Side-chain requirements for a nanobody against UPF0102 protein AB198_00040

The site on the bacterial UPF0102 protein AB198_00040 posed a problem of mixed chemistry. A binder had to cover nonpolar side chains on a helix and a nearby strand while also satisfying a glutamine, an acidic loop and exposed backbone groups. All structures and binding outcomes described here were computed, and none was measured.

Target sequence: MYNKNFSKEPTEKQKIGQIGEDRACEYLEKNGYGVIERNYLKKWGEIDIVAKKASKIHFIEVKSVSRNLEDVTHVTKDTYNPEDNMHPWKLERLGRAVQSYLLDRNVPDEVEWQFDLVTVYIDMNKRLSRVEIMEDLVL

Starting nanobody sequence: EVQLVESGGGLVQTGDSLRLSCAASGSTPLIIIMAWFRQAPGKQRELVARVFGSGPTKYADFAKVRFTISRDTAKQTVYLQMSSLRPEDTAVYYCAVRSLFRKYWGQGTQVTVSS

Structure prediction before any mutation:
């Protein structure tokens, strides 16, 4: 956790992002992942969460969405196709951050890794959230 | 879709040199890793060398002295320069490319080193 100026309240967008990342980490740990690192930052890109499951590294992008959870009962891959909605510049920055991570942490070449998208649907009124993971995106 | 085309393999004698090439064609997303692997009959596929898109390289122990990996970013091509070849280097050599989402493999090129 980085130090924030406690004299300022976070915006609603910042609150949603903070809730989303925290819920993503909780979901991951409940489902057999070990969270290694959060908010890996470089000049050229960022990785939201780095986690490990069964000897495989997962580089995770967290997307937080504010909505009524009663509307989210039937979210499918056809409703959300993250690769179609990700801008090329974002993909380039993610790729550069992954390269930096592998080098900076001396990740052995035999260690497998993948990129996953975690979507967190947050109902701010009911203070509820729902987490969906789209692992091993292949396009 | 990315397609990888290897070339430069063949039959050579002990002590010879060969240069393998792997050209990436098609729609090519940001390449994170380009690599050469090899597989001898009855053995598991093993890493020979890899290079990150940003430049840093790494070699398997058997390759450190005799082999050099390099790339030509303008041609989207990775090379493996092999020197002082030995019969134990006989294998199918595979090019591999890793993007953020996928790993791509070439069909392989045979290198045979005779005594």

Residues were numbered sequentially along each chain, without an antibody numbering scheme. In the starting model, the binder's CDR1 and CDR2 loops lay against the target helix, with CDR2 also reaching target Asp109, while CDR3 met the strand and the C-terminal tail. Each candidate carried one binder mutation and was compared with the working design, the best sequence up to that point.

The interaction made by the K103R candidate was predicted to keep the strength of the starting design. Binder Lys103, in CDR3, had no persistent contact, whereas arginine formed a salt bridge with target Glu112, and binder Phe101 gained contact with target Val138. The ion pair may have done little more than repay the cost of shedding water. The mutation was not kept.

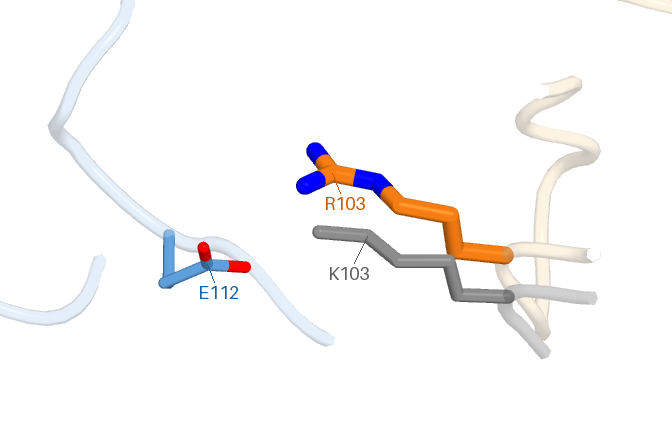
K103R beside target Glu112, with the old side chain in gray, the new one in orange and target residues in blue. Only one of the repeated predictions is pictured each time, with dashes for its possible hydrogen bonds; a bond that most other predictions lack is treated as absent in the text.

In the P56V candidate, predicted recognition of the target was better. Proline and valine at this CDR2 position both rested against target Leu103. The new contacts arose nearby, where binder Arg50 donated a hydrogen bond to the backbone of target Val107 and binder Phe52 met target Gln99. Removing the proline ring may have let the loop settle while preserving a nonpolar contact. This candidate became the working design.

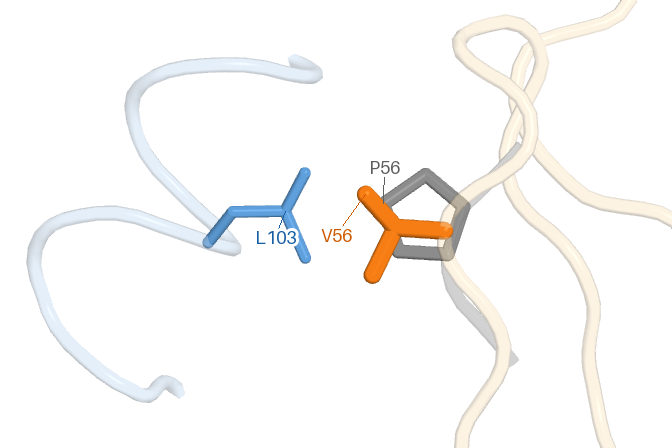
P56V beside target Leu103.

For the L100Y candidate, the interface was predicted to bind far worse. Binder Leu100, in CDR3, had nestled against target Leu94, Val98 and Phe115, but the tyrosine variant could not be placed reliably. A large, rigid ring probably suited this nonpolar pocket poorly, and leucine was retained.

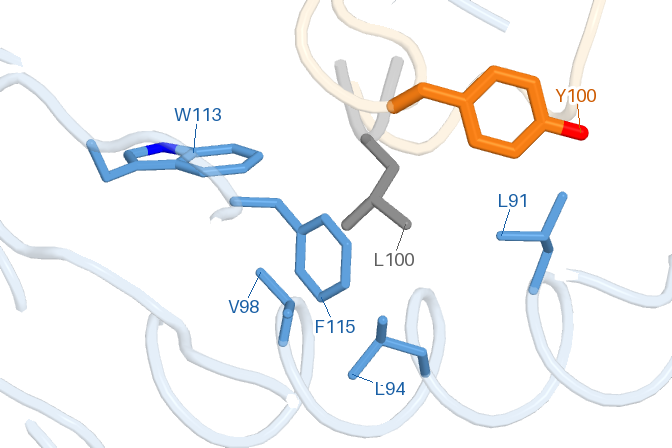
L100Y overlaid on the working design's pose, with target Leu91, Leu94, Val98, Trp113 and Phe115.

The S99W candidate lost much of the working design's predicted strength. Binder Ser99, in CDR3, had only grazed target Trp113, and tryptophan left the binding orientation uncertain. The bulky indole may have crowded the loop or displaced its neighbors from the target. It was discarded.

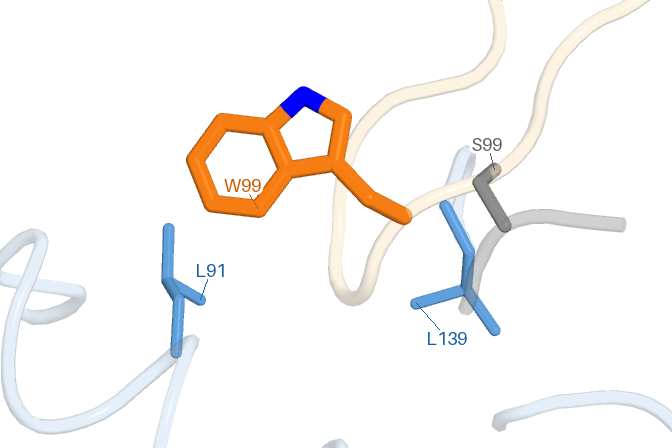
S99W with target Leu91 and Leu139.

With G53A, modelled recognition was intact. Both residues at this CDR2 position hydrogen-bonded to target Gln99 through their backbone, an interaction that needs no particular side chain. The added methyl group brought no clear benefit, so glycine stayed.

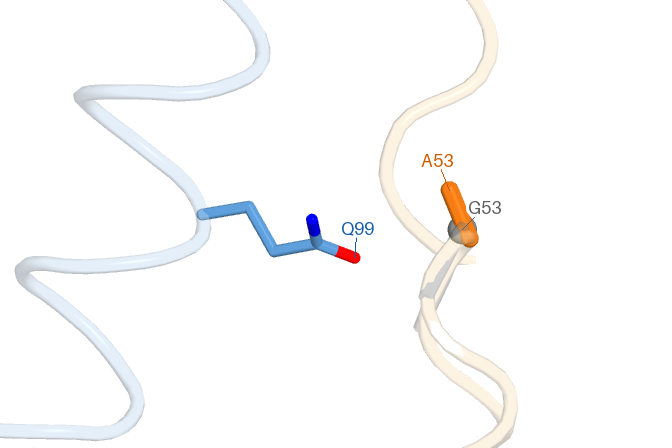
G53A beside target Gln99.

The F52L interface was expected to bind far worse. Binder Phe52, in CDR2, had covered target Gln99, Leu102 and Leu103 on the helix, and the leucine variant yielded no dependable arrangement. Since leucine is also nonpolar, the result suggested that the breadth and flatness of the ring mattered. The mutation was rejected.

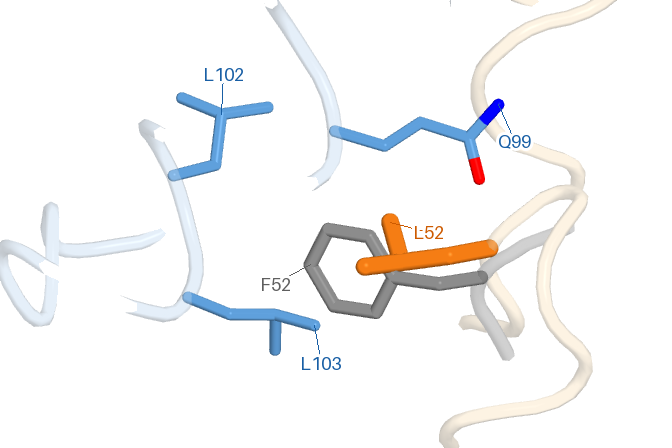
F52L with target Gln99, Leu102 and Leu103.

The interaction made by F52S also lost a great deal of computed strength. Its position on the target was unresolved, but a small polar serine could hardly replace the ring's cover over target Leu102 and Leu103. Phenylalanine remained.

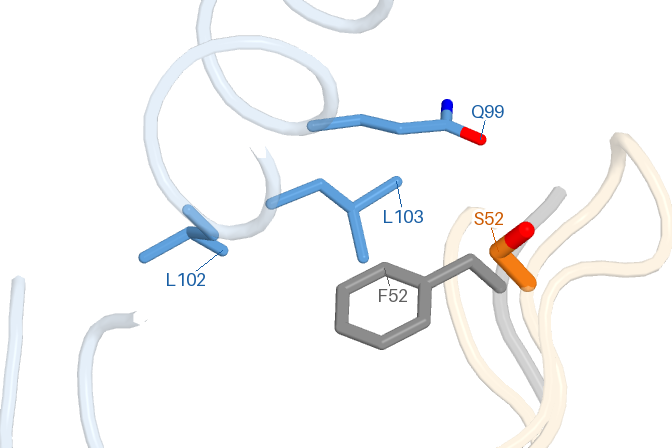
F52S overlaid on the working design's pose, with target Gln99, Leu102 and Leu103.

In the I32V candidate, predicted recognition was poorer. Binder Ile32, in CDR1, had touched target Gly95 and Gln99, while valine kept Gln99 and exchanged Gly95 for Trp113. Glycine leaves a hollow on a helix surface, which the longer isoleucine probably filled better. The working design was unchanged.

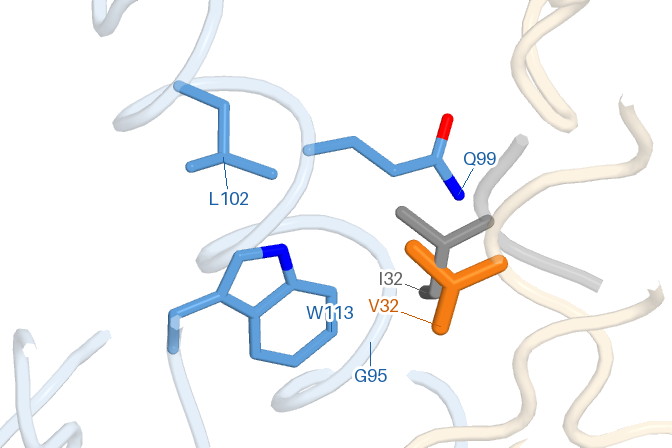
I32V with target Gly95, Gln99, Leu102 and Trp113.

For S54R, the modelled interface bound far worse. Binder Ser54, in CDR2, had hydrogen-bonded to target Gln99 through both its backbone and its hydroxyl. Arginine kept the backbone bond, but its side chain merely leaned on the glutamine. A short polar group seemed to suit this close approach better than a long charged one, and serine was kept.

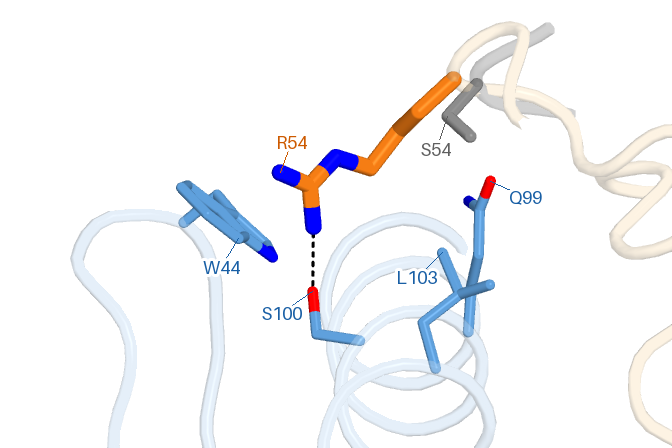
S54R with target Trp44, Gln99, Ser100 and Leu103.

The R50H candidate lost predicted strength against the working design. Binder Arg50, in CDR2, had lain against target Asp109 and hydrogen-bonded to the backbone of Val107. Histidine still touched Asp109 and formed a hydrogen bond to it, but no longer bonded to Val107. Being shorter and mostly uncharged, it probably matched this acidic loop less well, and it was not adopted.

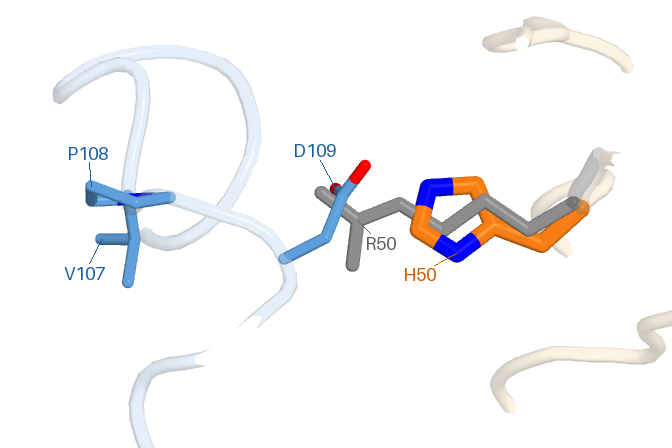
R50H with target Val107, Pro108 and Asp109.

With L100P, computed recognition was far poorer. No trustworthy complex emerged to replace the one in which binder Leu100 met target Leu94, Val98 and Phe115. Proline has less reach and constrains the backbone, either of which could have spoiled the fit. It was set aside.

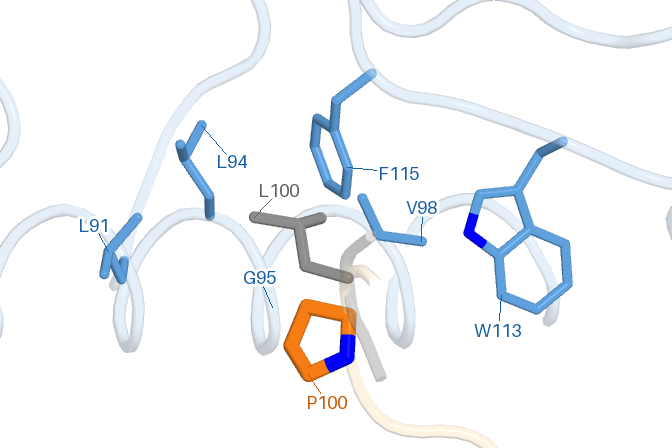
L100P with target Leu91, Leu94, Gly95, Val98, Trp113 and Phe115.

The L100N interface was likewise predicted to bind far worse, and its geometry could not be established. Asparagine is close to leucine in size but ends in a polar amide, which would find few partners among the pocket's hydrocarbon side chains. Leucine again stayed.

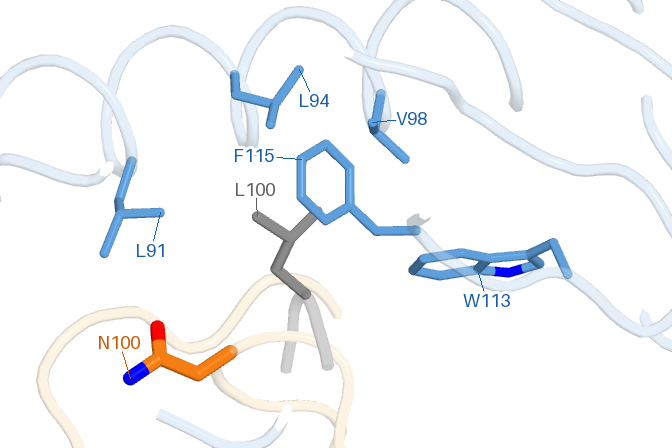
L100N overlaid on the working design's pose, with target Leu91, Leu94, Val98, Trp113 and Phe115.

The interaction made by F52Y was expected to be weaker than that of the working design. Tyrosine kept contact with target Gln99 and Leu103 but lost Leu102. Binder Leu30 also parted from target Gly95, and binder Arg50 lost its bond to the backbone of target Val107. The ring apparently preserved more of the fit than leucine or serine had, while the hydroxyl may have shifted the binder. The mutation was dropped.

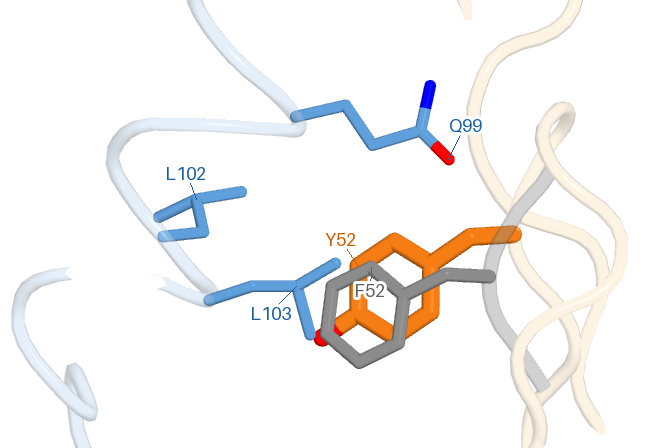
F52Y with target Gln99, Leu102 and Leu103.

In the S99D candidate, predicted recognition was better. Aspartate, like serine, only brushed target Trp113, so the contacts did not explain the gain. An effect on the shape or charge balance of CDR3 was possible but unproven. This candidate, carrying P56V+S99D, became the working design.

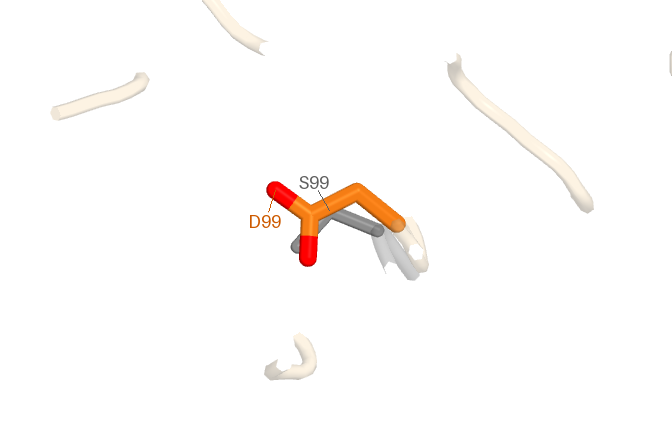
S99D, with no target residue near enough to be drawn.

When G53A was tried on this new background, the interface was predicted to bind no differently. The backbone hydrogen bond to target Gln99 persisted, and binder Ile32 lost contact with target Trp113 at no evident cost. Glycine was again retained.

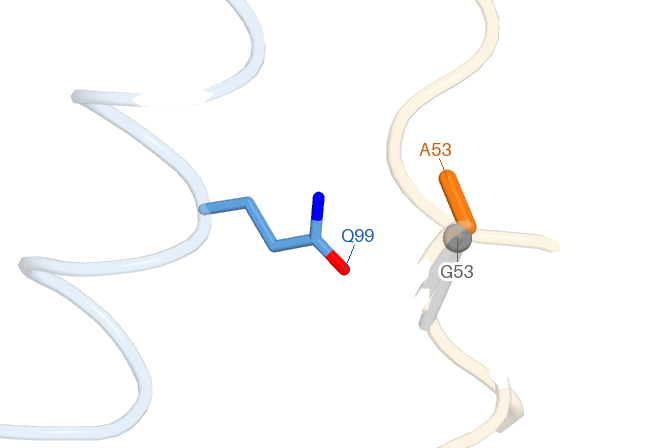
G53A in the P56V+S99D background, beside target Gln99.

The L100F candidate lost much of the working design's modelled strength. Binder Leu100 had been seated against target Val98 and Phe115, whereas the phenylalanine variant had no well-defined placement. Phenylalanine lacks a hydroxyl, so polarity alone was unlikely to explain the earlier tyrosine result. The pocket appeared to need leucine's size and branched shape as well as its nonpolar character, and the mutation was rejected.

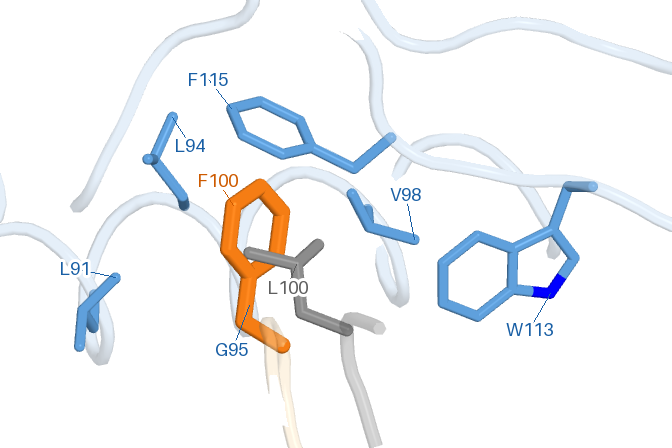
L100F with target Leu91, Leu94, Gly95, Val98, Trp113 and Phe115.

The best design overall was P56V+S99D. It was predicted to bind better than the starting nanobody, and its interface was modelled with moderate confidence.

Final nanobody sequence: EVQLVESGGGLVQTGDSLRLSCAASGSTPLIIIMAWFRQAPGKQRELVARVFGSGVTKYADFAKVRFTISRDTAKQTVYLQMSSLRPEDTAVYYCAVRDLFRKYWGQGTQVTVSS

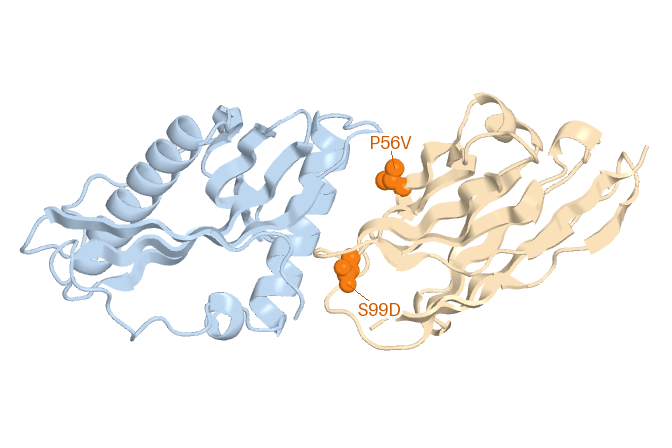
The final complex, with the target in pale blue, the binder in pale orange and the side chains changed by P56V+S99D as orange spheres.

Taken together, the predictions favored closely fitted nonpolar side chains at the center of the interface: leucine at binder position 100 against target Val98 and Phe115, phenylalanine at 52 over target Leu102 and Leu103, and isoleucine at 32 against target Gly95. Among the polar contacts, they favored a short hydroxyl at binder position 54 for target Gln99 and a long cationic arginine at 50 for target Val107 and Asp109. Valine was preferred to proline at binder position 56, and aspartate to serine at 99, while the changes tried at 53 and 103 made little difference. Binder Leu30, Leu47, Arg98, Phe101 and Arg102 also contacted the target but were not varied, so their requirements remained untested. The predictions argued against aromatic, polar or proline replacements at binder position 100, against removing or hydroxylating the ring at 52, against shortening 32 or 50, and against bulky side chains at 54 and 99.